# Side-chain replacements in an antibody Fv against a bacteriocin immunity protein

The target, a Bacillales bacteriocin immunity protein or one domain of it: MDKLTKEELIFLVKELMNPTLDNEKVSEYLDLLEKNVPHPAPSDLIFWSNEDYTAEQVVKIALNYKDE

The starting Fv: VH: QVQLQQSGAELVKPGASVKLSCKASGYRFTYYYMNWVRQRPEQGLEWIGWINPRDGNTQYNEKFKGKATLTTDTSSSTAYMQLSRLTSEDSAVYFCARWFSSSDEDYWGQGTLVTVSA VL: DIVMTQSPATLSVTPGDRVSLSCRASQSVSFNLHWYQQKSHESPRLLIKYVSTRASGIPSRFSGSGSGSDFTLSINSVEPEDVGVYYCQNRGNGRATFGAGTKLELK

Modelled complex:
Amino acid sequence: MDKLTKEELIFLVKELMNPTLDNEKVSEYLDLLEKNVPHPAPSDLIFWSNEDYTAEQVVKIALNYKDE
Amino acid sequence: QVQLQQSGAELVKPGASVKLSCKASGYRFTYYYMNWVRQRPEQGLEWIGWINPRDGNTQYNEKFKGKATLTTDTSSSTAYMQLSRLTSEDSAVYFCARWFSSSDEDYWGQGTLVTVSA
Amino acid sequence: DIVMTQSPATLSVTPGDRVSLSCRASQSVSFNLHWYQQKSHESPRLLIKYVSTRASGIPSRFSGSGSGSDFTLSINSVEPEDVGVYYCQNRGNGRATFGAGTKLELK
């Protein structure tokens, strides 16, 4: 199973932040994001956070997530 | 198996406070937000707010600021909602829920009936 | 704040009917529109996420469509077990809003 690069993850997040993204692609891209980061719920950084994260910040947080 | 078990029904007097609990099992409690939803008799669903058990951060629907207070106890995997200065308009069923994230699914507690009566 | 408006308030149907339930947002919500079913005396059940993706275990007779601010939940052939209230929900910017619901009942 090929691992996505940081640049590919940023692309996915930018697409998910784009309100014109095709509805059929939303679930596919979220699944890819979830499988490629240690964060258990990376979509929360995009859709639930009350912070104004950039795609790069979302990816950084998702990749650096650590259990407590 | 993910389960959210809520505390039992409450019968309280106006002006009192009540603290409702929602015990989570079957998943890592600190990984996911916990949401709370009110449903008054014959009415729809109202989102109250969420808490992130990992850091204690919360967000409230403005309608419930000052009414609801969300907390957690990570050692017991339990979320709490305190409702203060109760009136008859607070009589409702209150749900806790772990809403889907990414490709995940929803999990809801069974609801707790709160009845505020003189 | 976003207001979610559902119509009709009540829909009376016969098993086998094809029905459509409307949900309109006061401003664009993109694909952040989800549908819930609540049967009498039960907790809400997720039906559709992100406009059109059925949740796990949801029968194929349920489908969602729409974009921007206008959304539809369709039930291809209503079954008696589908009686209940259907809510649309938007999630965004750390907040959530439900519509007032559409009650589906048998004639």
């Amino acid at each position: 199973m090929d691992k996505l690069t940081k640049e590919e993850l940023i692309f996915l997040v930018k697409e998910l932040m784009n309100p014109t993204l095709d509805n059929e692609k939303v679930s596919e891209y979220l699944d890819l994001l979830e499988k490629n980061v240690p964060h258990p719920a990376p979509s929360d950084l995009i859709f639930w956070s009350n912070e104004d994260y950039t795609a790069e910040q979302v990816v950084k947080i998702a990749l650096n997530y650590k259990d407590e | 198996q993910v389960q959210l078990q809520q505390s039992g029904a409450e019968l309280v007097k106006p002006g009192a406070s009540v603290k409702l609990s929602c015990k989570a099992s079957g998943y890592r409690f600190t990984y996911y937000y916990m949401n709370w939803v009110r449903q008054r008799p014959e009415q729809g669903l109202e989102w109250i707010g969420w808490i992130n058990p990992r850091d204690g951060n919360t967000q409230y629907n403005e309608k419930f600021k000052g009414k609801a207070t969300l907390t957690t106890d990570t050692s017991s995997s339990t979320a709490y909602m305190q409702l203060s200065r109760l009136t008859s308009e607070d009589s409702a069923v209150y749900f806790c829920a772990r809403w889907f994230s990414s490709s995940d699914e929803d999990y809801w507690g069974q609801g707790t009936l709160v009845t505020v009566s003189a | 704040d976003i207001v979610m408006t559902q119509s009709p308030a009540t829909l009376s149907v016969t098993p086998g009917d094809r029905v459509s339930l409307s949900c309109r947002a006061s401003q664009s919500v993109s694909f952040n529109l989800h549908w819930y079913q609540q049967k009498s005396h039960e907790s809400p059940r997720l039906l559709i996420k992100y406009v059109s993706t059925r949740a796990s275990g949801i029968p194929s007779r349920f489908s969602g469509s729409g974009s921007g601010s206008d959304f539809t939940l369709s039930i291809n052939s209503v079954e008696p077990e589908d009686v209940g209230v259907y809510y649309c929900q938007n999630r965004g910017n750390g907040r959530a809003t439900f519509g007032a619901g559409t009650k589906l009942e048998l004639k």

The site spans helical target residues, including Val26, Leu30, Asp44 and Phe47, and loops carrying Trp48 to Glu51 and Tyr65 to Glu68. VL covers the hydrophobic patch around Phe47, VH faces the acidic C-terminal end, and both meet Trp48.

Numbering is sequential along each chain. Binder residues carry VH or VL, and all others belong to the target. All structures and binding outcomes here are computed rather than measured. Each round modifies the best design so far, called the reference.

## Round 1: VL serine 30 to glycine

Problem: What does removing this CDR-L1 side chain do?

Solution: The glycine variant is predicted to bind better and becomes the reference. Serine rests against Pro19 and hydrogen-bonds to its backbone, whereas glycine only grazes it. Elsewhere, the VH Ser101 backbone gains a hydrogen bond to Ser43. The local contacts do not explain the improvement.

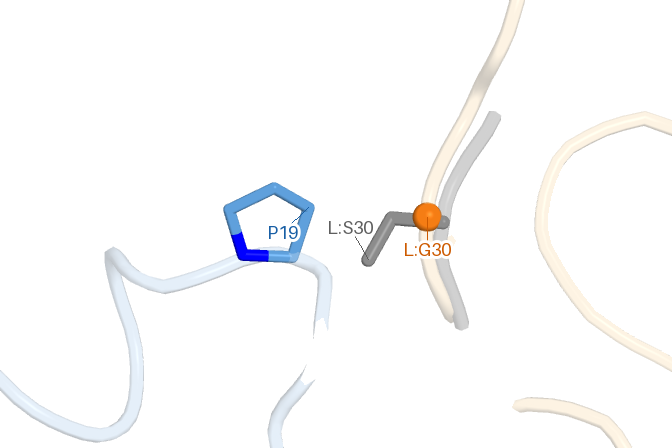
VL serine 30 to glycine beside Pro19, with the old side chain gray, the new residue orange and target residues blue. Each close-up shows one of several predicted models, with close polar atoms joined by dashes; some don't hold up in repeat predictions, and the text doesn't count them.

## Round 2: VH arginine 54 to tyrosine

Problem: How does an aromatic ring compare with arginine in CDR-H2?

Solution: Tyrosine is predicted to impair binding greatly. It still packs against Tyr65 and Glu68, but loses arginine's salt bridge to Glu68 and hydrogen bonds to Tyr65 and the Lys66 backbone. Packing alone seems insufficient here.

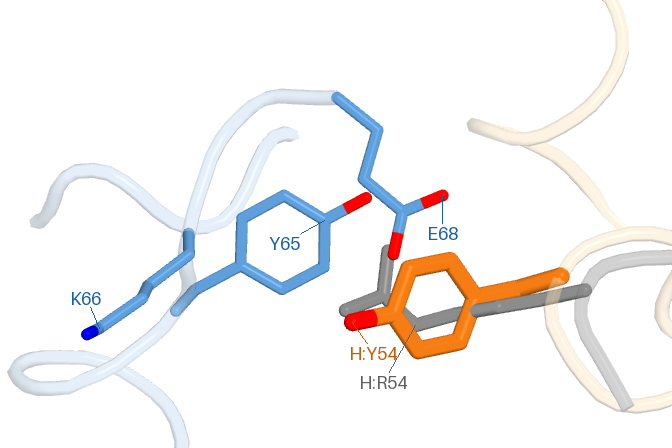
VH arginine 54 to tyrosine, with Tyr65, Lys66 and Glu68.

## Round 3: VL arginine 95 to leucine and VL alanine 96 to aspartate

Problem: What follows when these CDR-L3 neighbours change together?

Solution: The pair is expected to give a far weaker binder. In the reference, VL Ala96 lies against Trp48 and VL Arg95 brushes it, but the variant cannot be placed reliably. A carboxylate beside the indole ring may be costly, although neither replacement is tested alone.

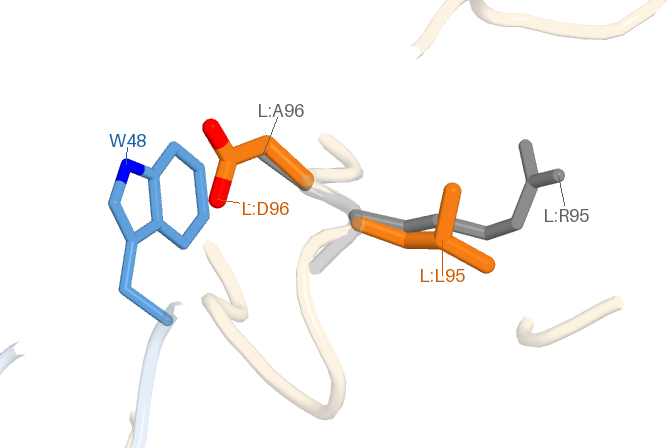
VL arginine 95 to leucine and VL alanine 96 to aspartate, overlaid on the reference pose near Trp48.

## Round 4: VH tryptophan 50 to phenylalanine

Problem: Does ring size matter at this CDR-H2 position?

Solution: Phenylalanine is predicted to be neutral, so tryptophan stays. The smaller ring keeps the Trp48 contact and loses Asn50, while VL Asn93 gains a backbone hydrogen bond with Phe47. These changes may offset each other.

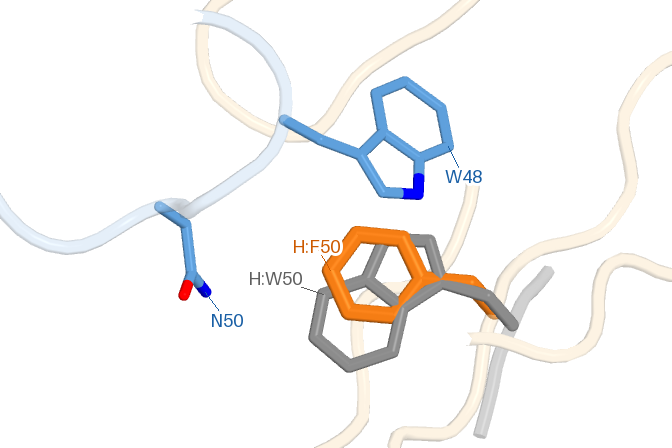
VH tryptophan 50 to phenylalanine, with Trp48 and Asn50.

## Round 5: VH serine 103 to tyrosine and VL glycine 30 to isoleucine

Problem: What does added bulk in CDR-H3 and CDR-L1 bring?

Solution: The predicted effect is strongly negative. Beforehand, VH Ser103 hydrogen-bonds to Glu34 and VL Gly30 lightly touches Pro19. Afterwards, no dependable binding orientation emerges. Either larger side chain could crowd the interface, but their effects cannot be separated.

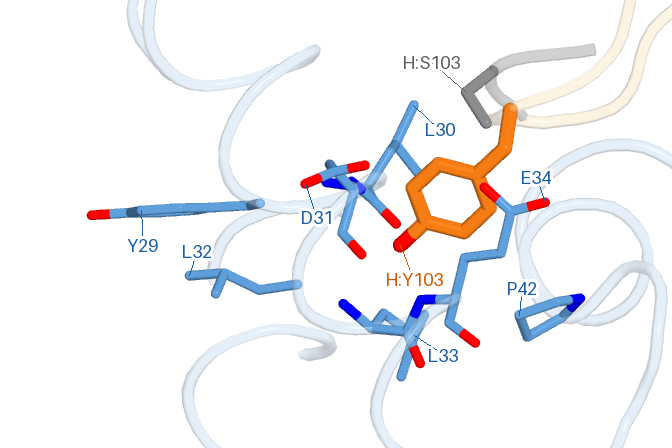
VH serine 103 to tyrosine, overlaid on the reference pose near Tyr29 through Glu34 and Pro42.

## Round 6: VH arginine 54 to histidine

Problem: How does a polar ring fare in arginine's place?

Solution: The histidine variant is predicted to bind far worse. Arginine's hydrogen bonds and salt bridge give way to a faint contact with Tyr65. Histidine is shorter and mostly uncharged at neutral pH, which probably makes it a poor partner for the acidic tail.

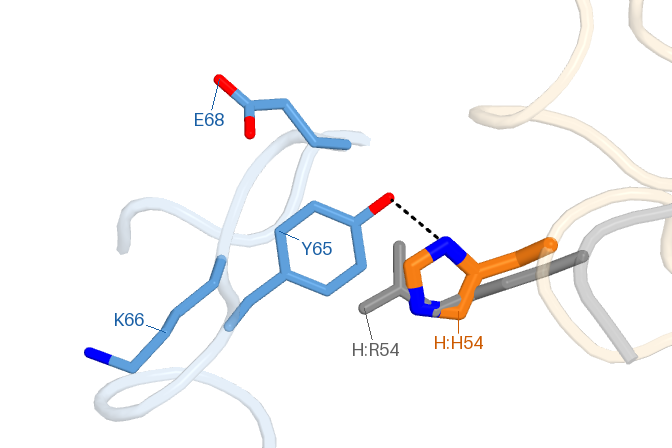
VH arginine 54 to histidine, with Tyr65, Lys66 and Glu68.

## Round 7: VL tyrosine 50 to glutamate

Problem: What happens when this CDR-L2 ring becomes an acid?

Solution: Glutamate is predicted to be highly deleterious. Tyrosine sits against Val26, Leu30 and Phe47, whereas the variant's placement is too uncertain to assign contacts. That nonpolar surface presumably offers a carboxylate little in return for shedding water.

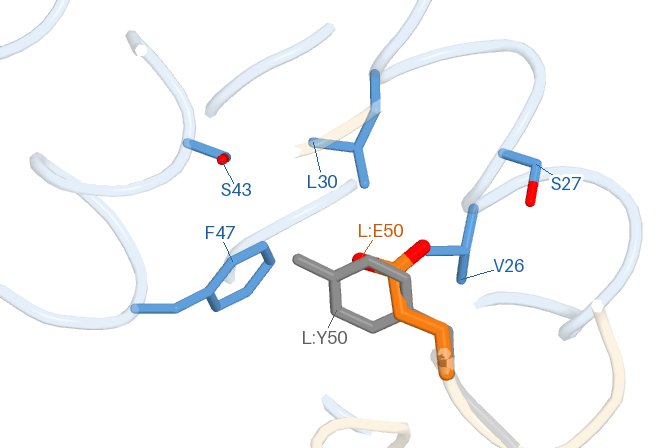
VL tyrosine 50 to glutamate, overlaid on the reference pose near Val26, Ser27, Leu30, Ser43 and Phe47.

## Round 8: VL arginine 91 to phenylalanine

Problem: What comes of trading charge for a ring in CDR-L3?

Solution: Phenylalanine is predicted to improve binding and is carried forward. Arginine packs only against Trp48, while phenylalanine also reaches Phe47, suggesting a closer match to this aromatic pair.

Hydrogen bonds shift too. New ones join VH Trp50 to the Trp48 backbone, the VH Thr58 backbone to Asn50, and the backbones of VL Asn93 and Phe47. Those from VH Ser102 to Ser43 and VL Gly94 to Trp48 disappear.

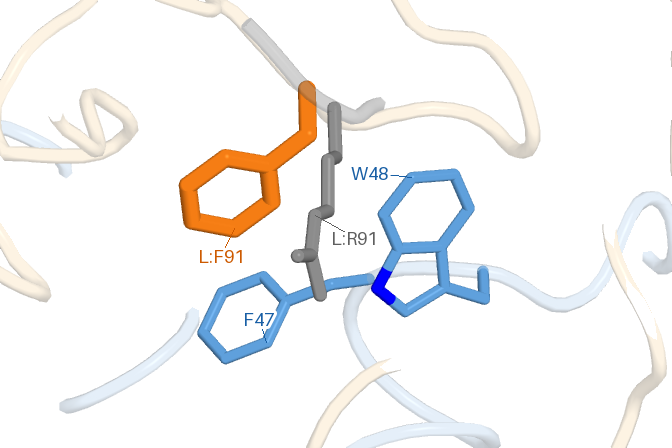
VL arginine 91 to phenylalanine, with Phe47 and Trp48.

## Round 9: VH serine 103 to leucine

Problem: How does a hydrophobic side chain fare at this CDR-H3 position?

Solution: Leucine leaves predicted binding about the same and is not kept. In the current reference, serine makes no persistent target contact, and neither does leucine, so there is apparently little to gain or lose.

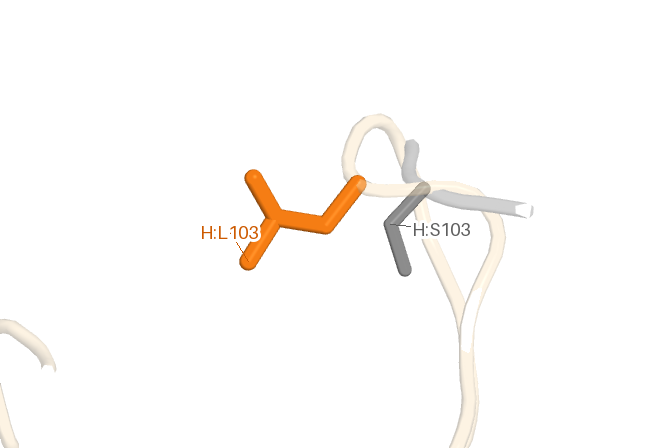
VH serine 103 to leucine, with no target residue near enough to draw.

## Round 10: VH threonine 30 to lysine

Problem: What does another positive charge near the acidic tail do?

Solution: The lysine variant is expected to be a weaker binder. Threonine only skims Tyr65, and lysine forms a salt bridge with Glu68, but VH Tyr32 loses its packing against Pro40. That loss may contribute, and exposed salt bridges often yield little because water competes for both charges.

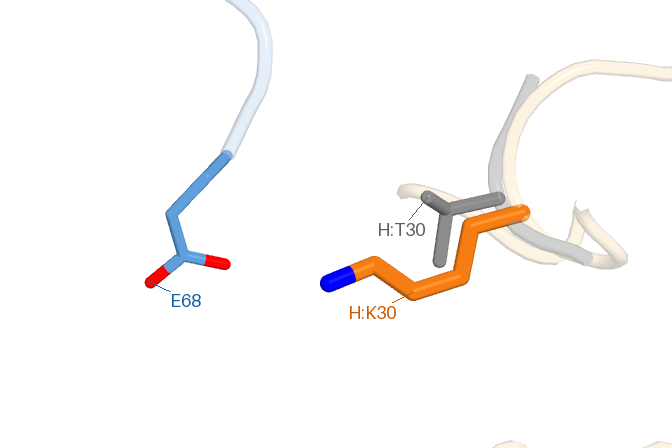
VH threonine 30 to lysine, with Glu68.

## Round 11: VH threonine 58 to aspartate and VL arginine 95 to proline

Problem: How do an acid in CDR-H2 and a proline in CDR-L3 combine?

Solution: Together they are predicted to impair binding severely. In the reference, the VH Thr58 backbone hydrogen-bonds to Asn50 and VL Arg95 grazes Trp48. The variant yields no trustworthy complex. Proline could distort its loop, or aspartate could repel this acidic target, but the cause is unresolved.

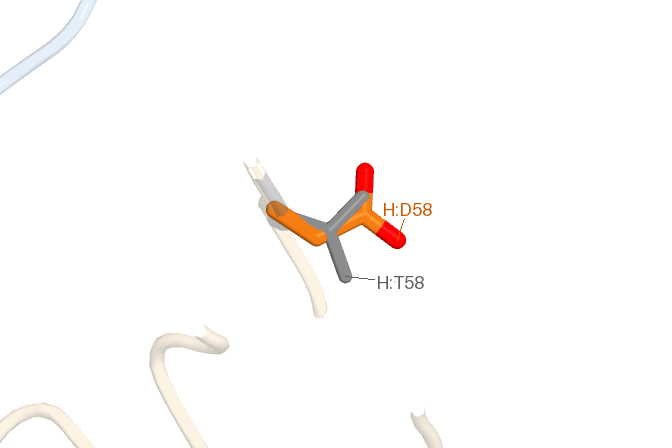
VH threonine 58 to aspartate, overlaid on the reference pose with no target residue in drawing range.

## Round 12: VH arginine 54 to glutamine

Problem: How does a flexible, neutral hydrogen-bond donor compare?

Solution: Glutamine's predicted effect is negative. It hardly contacts Tyr65, losing arginine's packing there and the hydrogen bonds to Tyr65 and the Lys66 backbone. Together with tyrosine and histidine, this points to a need for arginine's reach and charged, hydrogen-bonding tip.

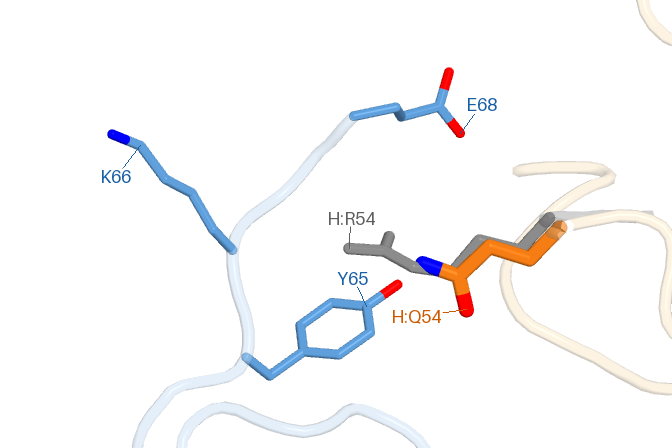
VH arginine 54 to glutamine, with Tyr65, Lys66 and Glu68.

## Round 13: VL phenylalanine 91 to isoleucine

Problem: What if this side chain is branched instead of aromatic?

Solution: The isoleucine variant is predicted to bind much worse. It retains Trp48 but loses Phe47. Also gone are VH Tyr32's packing against Pro40 and the hydrogen bonds from VH Trp50 to the Trp48 backbone and VH Asn57 to Asn50. Spanning both target rings seems to take a broad, flat hydrophobic group.

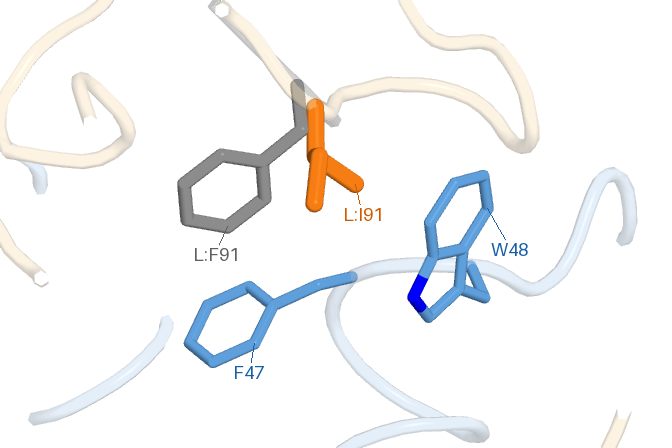
VL phenylalanine 91 to isoleucine, with Phe47 and Trp48.

## Round 14: VH tyrosine 33 to valine and VL glycine 94 to serine

Problem: What results from shrinking one residue near Trp48 and enlarging another?

Solution: The combination is predicted to be deleterious. Tyrosine packs against Trp48, whereas valine scarcely reaches it or Asp44. VL Ser94 preserves glycine's backbone hydrogen bond with Phe47.

VH Gln59 and VH Ser102 gain hydrogen bonds, VH Trp50 and VH Asn57 lose theirs, and VH Tyr32 leaves Pro40. Valine may be too short, though serine could share responsibility.

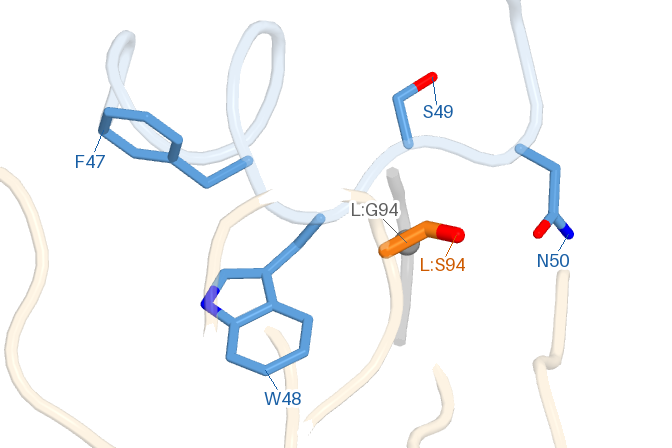
VL glycine 94 to serine, with Phe47, Trp48, Ser49 and Asn50.

## Round 15: VH tyrosine 33 to leucine and VH tryptophan 99 to phenylalanine

Problem: What happens when two of Trp48's partners become smaller?

Solution: This variant is expected to be a stronger binder and becomes the reference. Both new side chains still pack against Trp48, and leucine adds Asp44. VL Gly94 gains a backbone hydrogen bond with Ser49, while VH Trp50 loses its bond to the Trp48 backbone and VH Ser101 leaves Ala41. The fit around Trp48 may be better, but neither replacement can be credited alone.

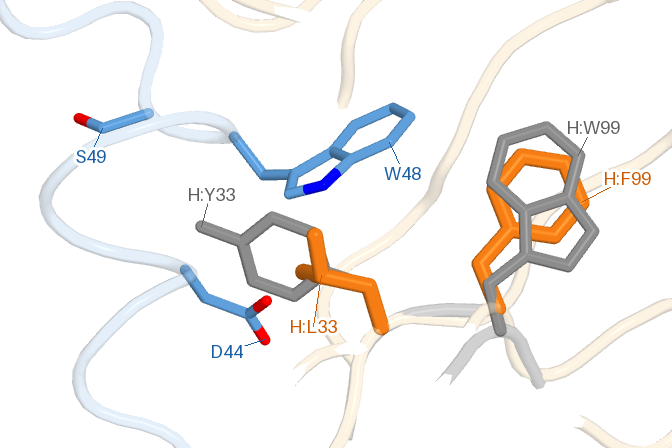
VH tyrosine 33 to leucine and VH tryptophan 99 to phenylalanine, with Asp44, Trp48 and Ser49.

## Round 16: VL glycine 92 to proline

Problem: What does stiffening CDR-L3 here do?

Solution: Proline is predicted to impair binding. Glycine's light touch on Phe47 disappears, as do VL Asn32's packing against Phe47 and the backbone hydrogen bonds from VL Asn93 to Phe47 and VL Gly94 to Ser49. Proline's restricted backbone probably disfavors the loop shape behind these contacts.

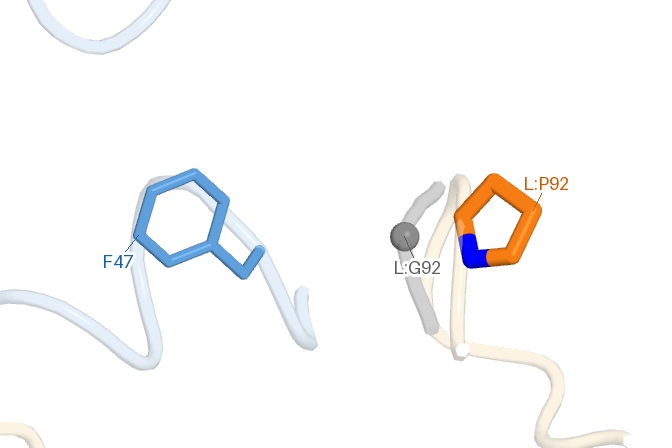
VL glycine 92 to proline, with Phe47.

## Round 17: VH phenylalanine 100 to serine

Problem: Does removing this CDR-H3 ring matter?

Solution: Serine is predicted to be neutral, and the reference stands. Neither residue consistently touches the target. Hydrogen bonds appear at VH Ser103 and VL Gly92 and are lost at VH Ser101, at VL Asn93 and between VL Gly94 and Ser49, apparently with little net effect.

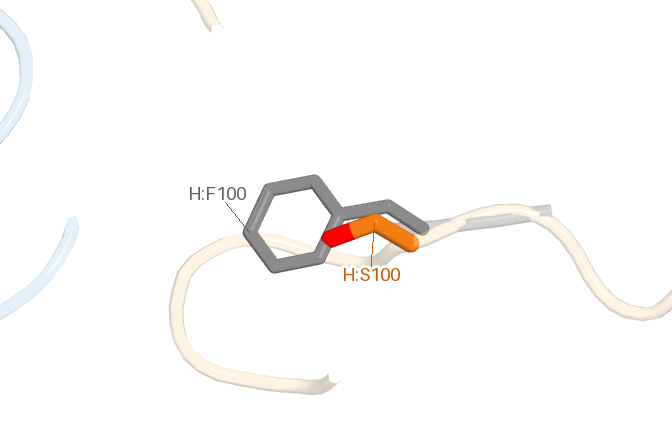
VH phenylalanine 100 to serine, with no target residue close enough to show.

## The resulting design

The best design combines VL serine 30 to glycine, VL arginine 91 to phenylalanine, VH tyrosine 33 to leucine and VH tryptophan 99 to phenylalanine. It is predicted to bind far better than the starting Fv, with a confidently modelled interface.

Its sequence: VH: QVQLQQSGAELVKPGASVKLSCKASGYRFTYYLMNWVRQRPEQGLEWIGWINPRDGNTQYNEKFKGKATLTTDTSSSTAYMQLSRLTSEDSAVYFCARFFSSSDEDYWGQGTLVTVSA VL: DIVMTQSPATLSVTPGDRVSLSCRASQSVGFNLHWYQQKSHESPRLLIKYVSTRASGIPSRFSGSGSGSDFTLSINSVEPEDVGVYYCQNFGNGRATFGAGTKLELK

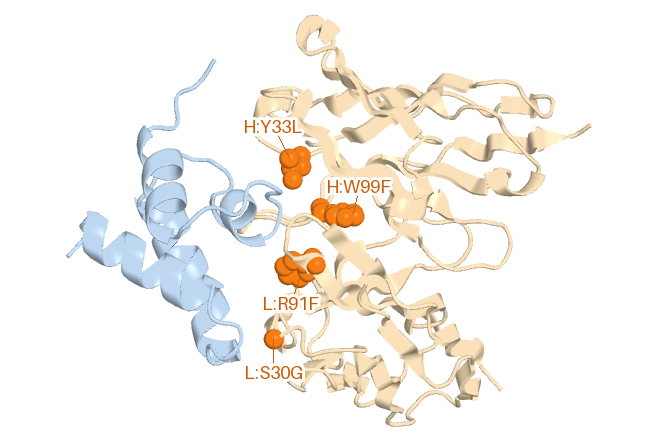
The whole complex, with the target pale blue, the binder pale orange and side chains that differ from the start as orange spheres.

## What this target wants from a binder

The predictions favor a hydrophobic enclosure around Phe47 and Trp48. An aromatic ring at VL 91 spans both, while VH Leu33, VH Phe99, VL Ala96 and either tryptophan or phenylalanine at VH 50 surround Trp48. VL Tyr50 and the untested VL Phe31 cover the neighbouring nonpolar patch. At the acidic tail, the models prefer arginine at VH 54 to every alternative tried. They also favor glycine at VL 30 and VL 92, whereas VH 100 and VH 103 each tolerate a very different side chain.

The predictions argue against an acid at VL 50, isoleucine at VL 91, proline at VL 92 and lysine at VH 30, despite its salt bridge. More tentatively, since the evidence comes from paired replacements, they discourage aspartate at VL 96 and a side chain as short as valine at VH 33.